Editing a nanobody against a CdiI immunity protein domain from Cytophagales

The starting design is a 117-residue nanobody that lies against two loops and the neighbouring helices of a CdiI immunity protein domain-containing protein from Cytophagales. Every structure and binding effect described here is computed, not measured.

Target, possibly one domain of the protein: MSLEEQHPSLFQFFAGYFPEADLDGLTDVEVVADFKKKNPQQVVQETQTALKKIPKEDSVLQEIANEANRYFETTEDAWQWVQMIRVELEK

Starting nanobody: QVQLAESGGGLVQPGGSLRLSCSASGGNFIINYWGWYRQAPGKQRELVASIRPGKIEITNYADSVKGRFTISRDNVEKRVYLEMNNLKPEDTAVYYCNAEHLIQLYWGQGTQVTVSS

A model of the two together, with the target as the first chain:
Amino acid sequence: MSLEEQHPSLFQFFAGYFPEADLDGLTDVEVVADFKKKNPQQVVQETQTALKKIPKEDSVLQEIANEANRYFETTEDAWQWVQMIRVELEK
Amino acid sequence: QVQLAESGGGLVQPGGSLRLSCSASGGNFIINYWGWYRQAPGKQRELVASIRPGKIEITNYADSVKGRFTISRDNVEKRVYLEMNNLKPEDTAVYYCNAEHLIQLYWGQGTQVTVSS
């Protein structure tokens, strides 16, 4: 089952903001800032909550990376990236 | 710790060309984003060009440099380049590279480009 079907808020976040931002040359920190600026706090909090529930499983992490148009060679790097995004979002 | 070093700056006449280079060292890491920024005296630092090697490699250019500047990278050597053609006095600035590993950003110290008659 796809990320969009199982976790629509995460799909909106990763697929909706990250590839579009690449066209504007944004860094990932800047993408997170843009998401927080454009969304009400409740949406941001829902996304934070969903991020905390992501398991450290390669298939889930690689699907997230794919939707965000990011490449990570290892499960550990993809996991670290997701955790850093979550922390950045919580700032 | 990732360390970045720029080179290739200098003094050039209008219409001339320069090739900037930036290399990453200091560990075993994957660079997910390279950017070239510039800062002229009295102005804010601006993005000049970026390259993101995702599943689909995407480049971005500031409008002021489109058609004149080309960003490229060498994955094996962990380098990024900025080929600058048809340089104008308004391109005078300190040019900085940056690189992203995961979401952490690293910056070089900058290289001066001066375009003057």

Numbering is sequential along each chain, not by an antibody scheme. The binder's Y33, L47 and N60 gather around the target's G25. In CDR2, R52 forms salt bridges with target D22 and D28, while CDR3 rests L102 and I103 on a largely hydrophobic target surface around W81 and M84. Each trial edits the best binder so far, called the working design.

1. Binding after H101R + I103L is predicted to be better than that of the starting design. In CDR3, H101 has no steady contact, whereas arginine reaches a salt bridge with target D77. Leucine retains the isoleucine's contacts with target D28, M84 and I85 and adds V29, W81 and E88. Either edit may contribute, and both are carried forward.

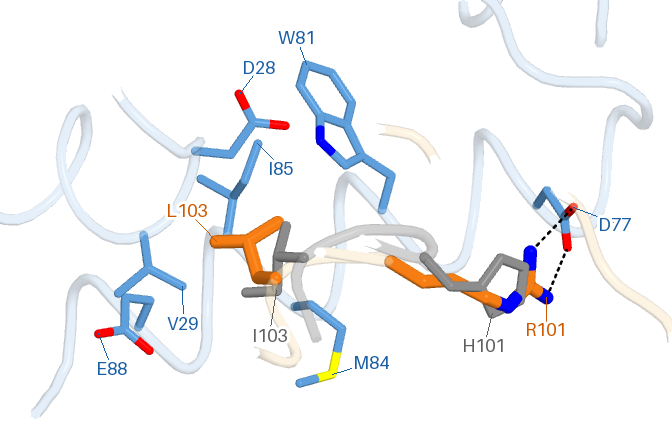
H101R + I103L beside target D77, W81, M84 and I85, with old side chains in gray, new ones in orange and target residues in blue. The close-ups each come from a single predicted structure, whose polar contacts are dashed; the text goes by what most predictions agree on, which may be fewer bonds.

2. The L102M + L103R variant, set against the working design, is a far weaker predicted binder, with no reliable placement on the target. L102 normally touches target F72 and W81, and L103 lies on the adjoining patch. Burying arginine there is probably costly, though the methionine may share the blame.

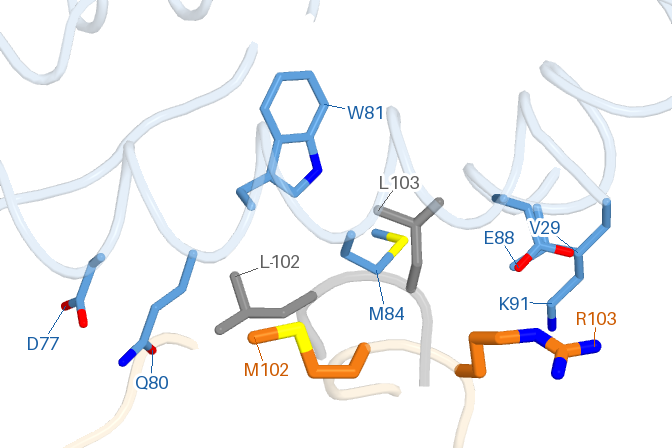
L102M + L103R near target V29, W81, M84 and E88.

3. The Y33R variant is expected to show stronger binding than the working design. This CDR1 arginine preserves the tyrosine's hydrogen bond to the target's G25 backbone and its packing on L26 and T27. No new contact explains the gain, although the target's acidic surroundings may suit arginine. The edit is kept.

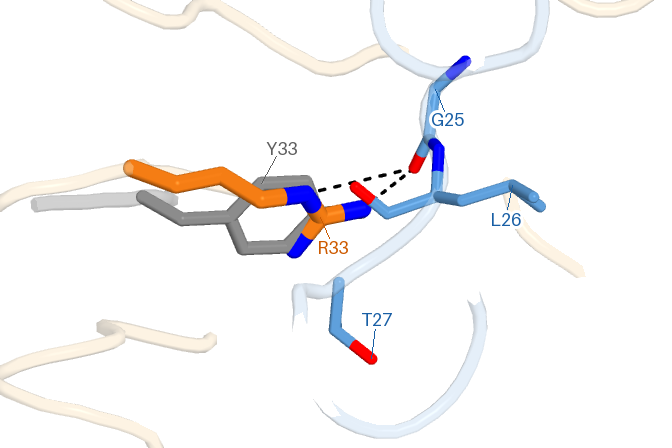
Y33R beside target G25, L26 and T27.

4. In the presence of S50K + K55Q, predicted binding appears greatly diminished, and the pose is uncertain. In CDR2, S50 only grazes target G25, and K55 hydrogen-bonds to target N69 through its backbone. Glutamine could keep that bond, so crowding at position 50 is a plausible but unproven cause.

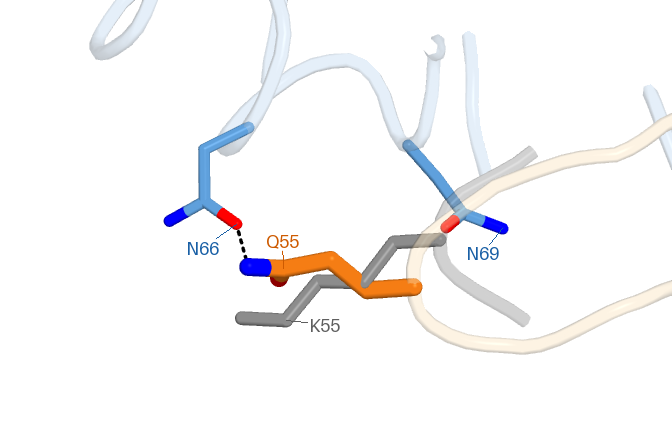
K55Q near target N66 and N69.

5. Modelled binding after S50I + L102V + L105Y is far worse than that of the working design, and no dependable complex emerges. Valine shortens the side chain lying on target F72, D77 and W81, while isoleucine and tyrosine add bulk near target G25 and T27, respectively. Their effects cannot be separated.

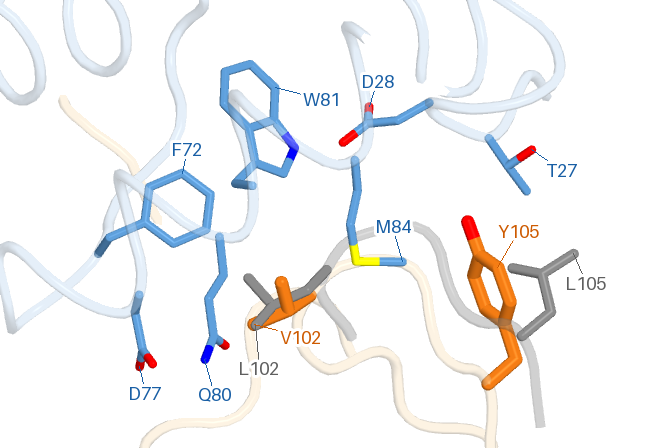
L102V + L105Y near target T27, F72, D77 and W81.

6. The I58M + L105F variant is a far weaker predicted binder than the working design. Methionine packs on target D22 and L23 as isoleucine does, and phenylalanine adds target V29 to the T27 contact. The binder's R33 loses touch with target L26, but such modest changes do not explain the drop.

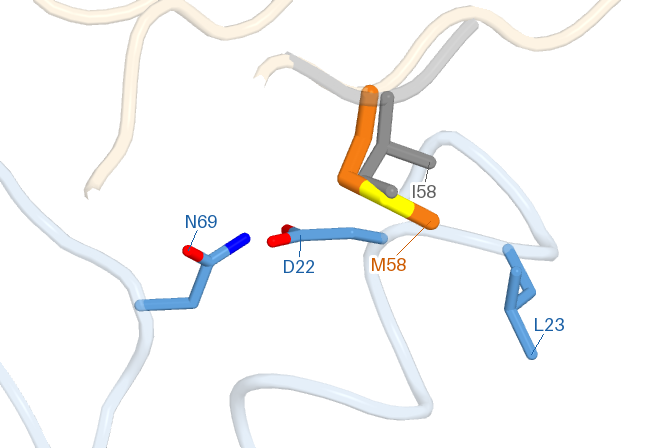
I58M beside target D22, L23 and N69.

7. The S50E + G54N variant is expected to bind far more weakly than the working design, and its position is unresolved. Glutamate brings negative charge toward an already acidic target segment. Asparagine replaces a CDR2 glycine that skims target N69, R70 and Y71, and might strain the loop.

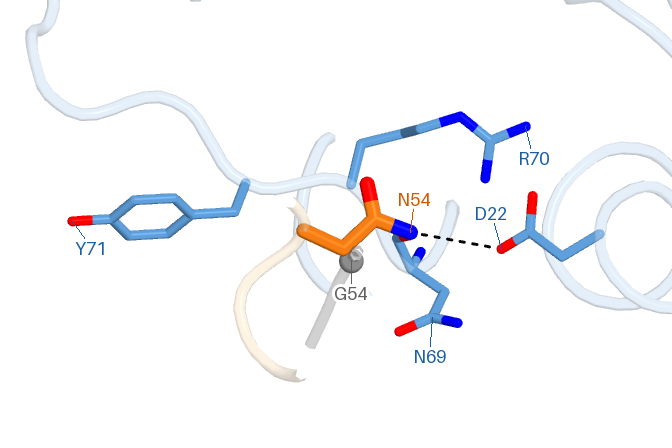
G54N near target N69, R70 and Y71.

8. With R33F + R101N, computed binding appears sharply diminished. Phenylalanine packs along target G25 to T27 but cannot make the side-chain hydrogen bond to G25, and asparagine gives up the salt bridge with target D77. The binder's L102 and L103 also lose target F72 and W81, respectively, suggesting a less well seated CDR3.

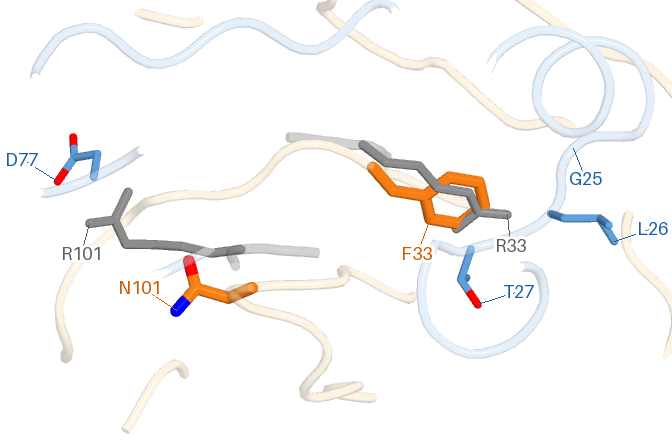
R33F + R101N beside target G25, L26, T27 and D77.

9. Binding after R33L + R52T + L102R is predicted to be far worse than that of the working design, with no trustworthy pose. The edits remove the side chains bonded to target G25, D22 and D28 and put a charge beside target W81. Any of these could be damaging.

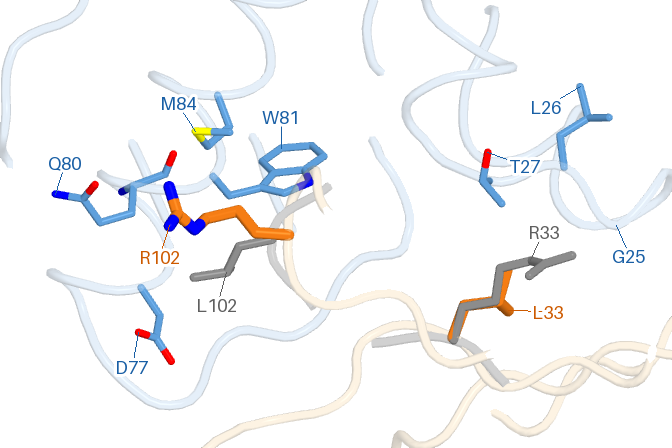
R33L + L102R, laid onto the working design's pose, near target G25, T27, D77 and W81.

10. The S50D + L102Q variant, compared with the working design, is a far weaker binder in the model and cannot be placed with confidence. Aspartate may be repelled by the acids near target G25, and polar glutamine is probably a poor substitute for leucine against target F72 and W81.

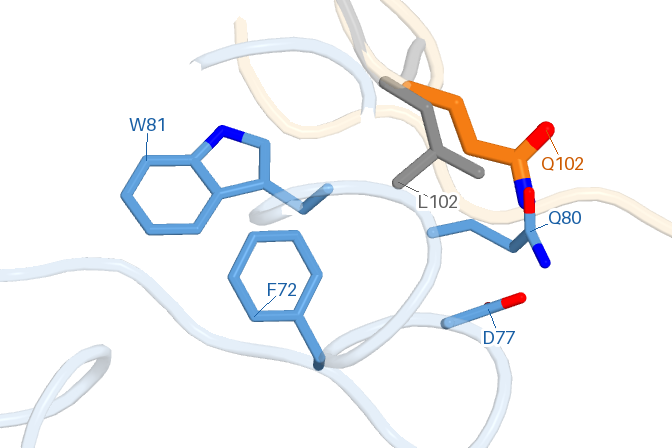
L102Q, laid onto the working design's pose, near target F72, D77, Q80 and W81.

11. The I58T variant is expected to show binding on par with the working design. Threonine, smaller but likewise β-branched, still packs on target D22 and L23, so the full hydrophobic bulk of isoleucine seems unnecessary. The working design is unchanged.

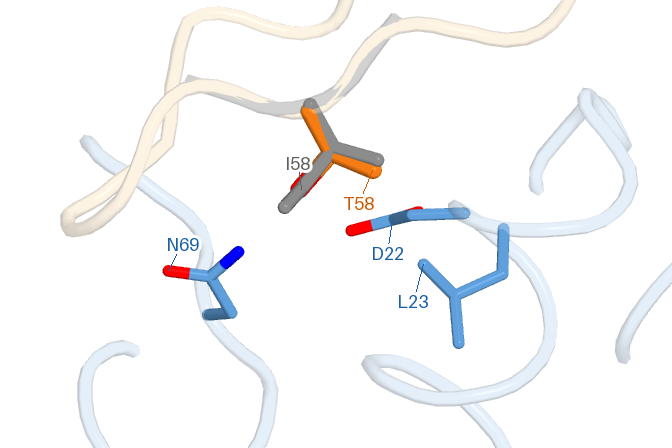
I58T beside target D22, L23 and N69.

12. In the presence of I58V + L102P, predicted binding appears greatly reduced, and no firm pose is found. Since position 58 tolerates the similarly shaped threonine, proline is the likelier cause. It constrains the CDR3 backbone and lacks leucine's reach toward target F72 and W81.

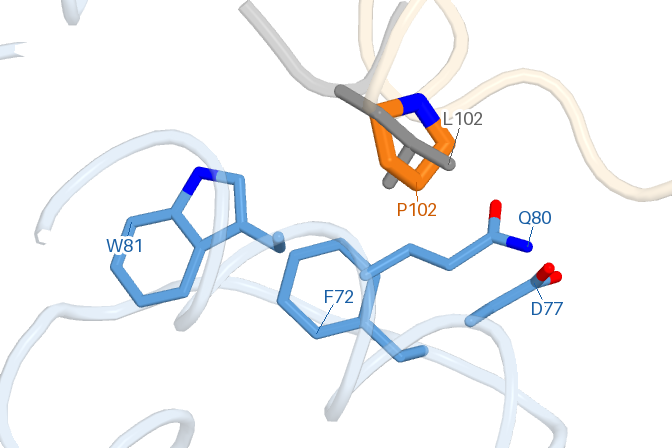
L102P near target F72, D77, Q80 and W81.

13. Predicted binding after R101Q is worse than that of the working design. Neutral glutamine finds no lasting partner, the salt bridge with target D77 disappears, and the binder's L103 loses target W81. This single edit shows that R101 contributes in its own right, probably through its charge and length.

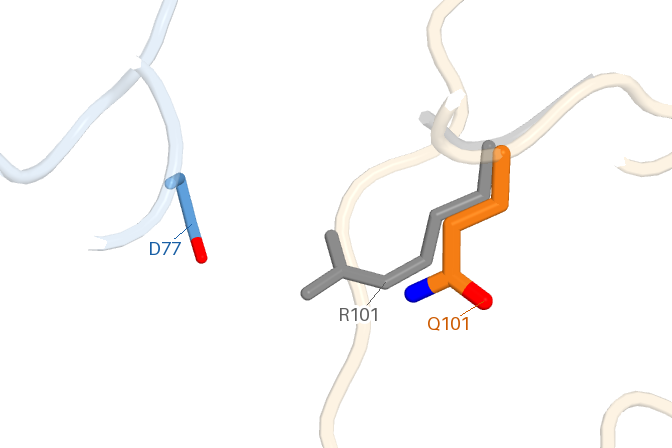
R101Q near target D77.

14. The R33K + K55G variant, set against the working design, is a far weaker predicted binder whose placement is doubtful. Lysine keeps the charge but may not reproduce arginine's hold on target G25. Glycine may loosen the CDR2 backbone that bonds to target N69.

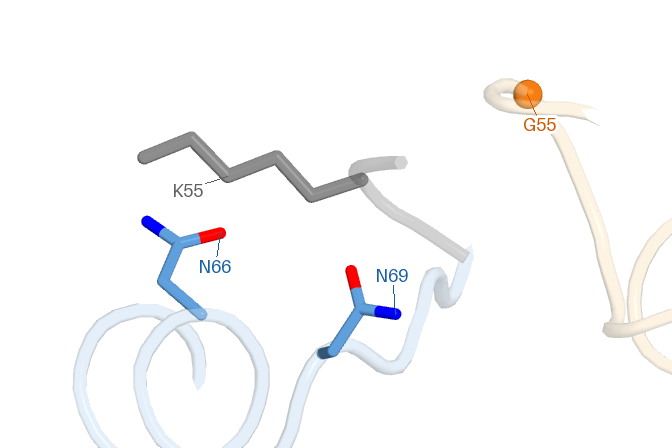
K55G, laid onto the working design's pose, near target N66 and N69.

15. The N32M + R52N + L103N variant is expected to show far weaker binding than the working design and yields no convincing complex. N32 only brushes target Y71 and F72. The other edits look costlier, removing the salt bridges to target D22 and D28 and the leucine on target M84 and I85.

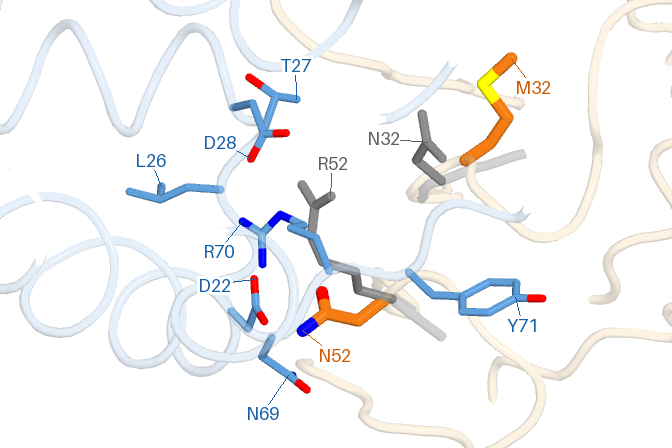
N32M + R52N, laid onto the working design's pose, near target D22, D28, R70 and Y71.

16. With N32D, modelled binding appears essentially unaffected. Asparagine lightly touches target Y71 and F72, and aspartate only F72, so this CDR1 position seems peripheral enough to accept a charge. The edit is not adopted here.

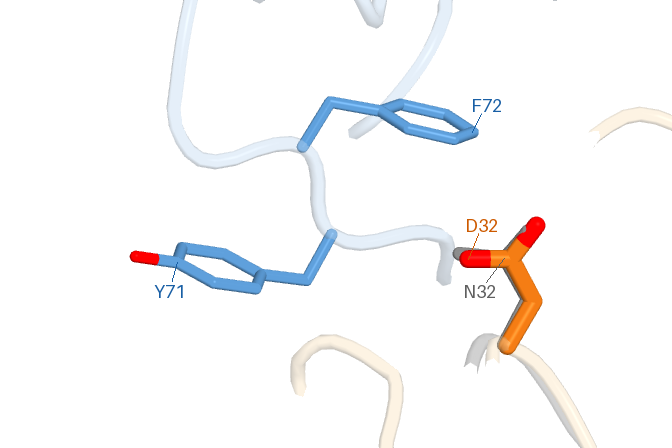
N32D beside target Y71 and F72.

17. Binding after N32D + P53R + I58T is predicted to be better than that of the working design. In CDR2, proline scarcely reaches target Y71, whereas arginine packs on it and forms a salt bridge with target E73. D32 and T58 behave as in their separate trials, and the binder's L103 loses target W81. P53R is the likely source of the gain, since the other two are neutral singly, but it is not tested alone. All three are kept.

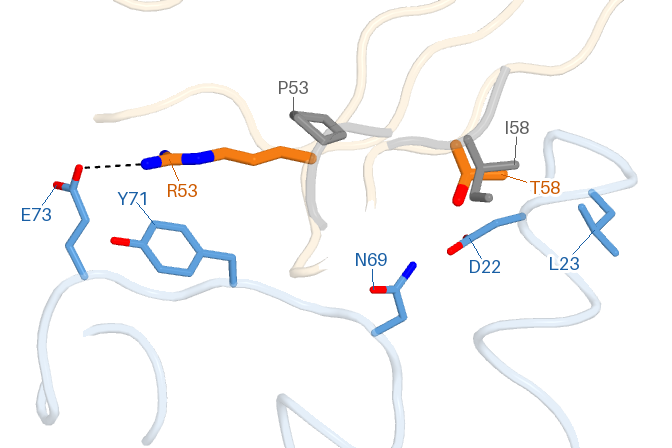
P53R + I58T beside target D22, L23, Y71 and E73.

The best design overall carries N32D + Y33R + P53R + I58T + H101R + I103L. It has a confidently modelled interface and is predicted to bind far better than the starting design.

Final nanobody: QVQLAESGGGLVQPGGSLRLSCSASGGNFIIDRWGWYRQAPGKQRELVASIRRGKIETTNYADSVKGRFTISRDNVEKRVYLEMNNLKPEDTAVYYCNAERLLQLYWGQGTQVTVSS

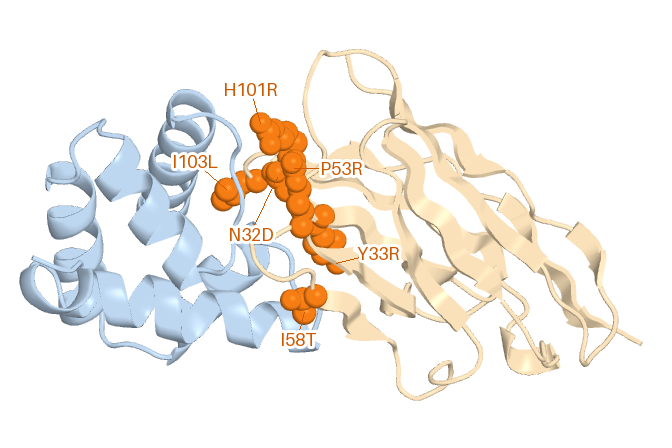
The final complex, with the target in pale blue, the binder in pale orange and side chains that differ from the start as orange spheres.

For this target, the predictions favor arginines facing an acidic surface, alongside a leucine-covered hydrophobic patch. Single edits support the binder's R33, against the target's G25 backbone, and R101, paired with target D77. The roles of R52, at target D22 and D28, and R53, at target E73, are inferred from contacts and combined edits. Leucines at 102 and 103 suit the target surface formed by F72, W81, M84 and I85, while the binder's N60, K55 and I56 supply hydrogen bonds to target L23 and N69. Position 32 accepts aspartate, and position 58 threonine.

The predictions argue against removing these arginines, replacing L102, putting a polar side chain at 103, enlarging S50 or putting an aromatic residue at 105. Apart from the loss of R101, these cautions rest on combined edits, many with uncertain poses, so the cost of each alone remains open.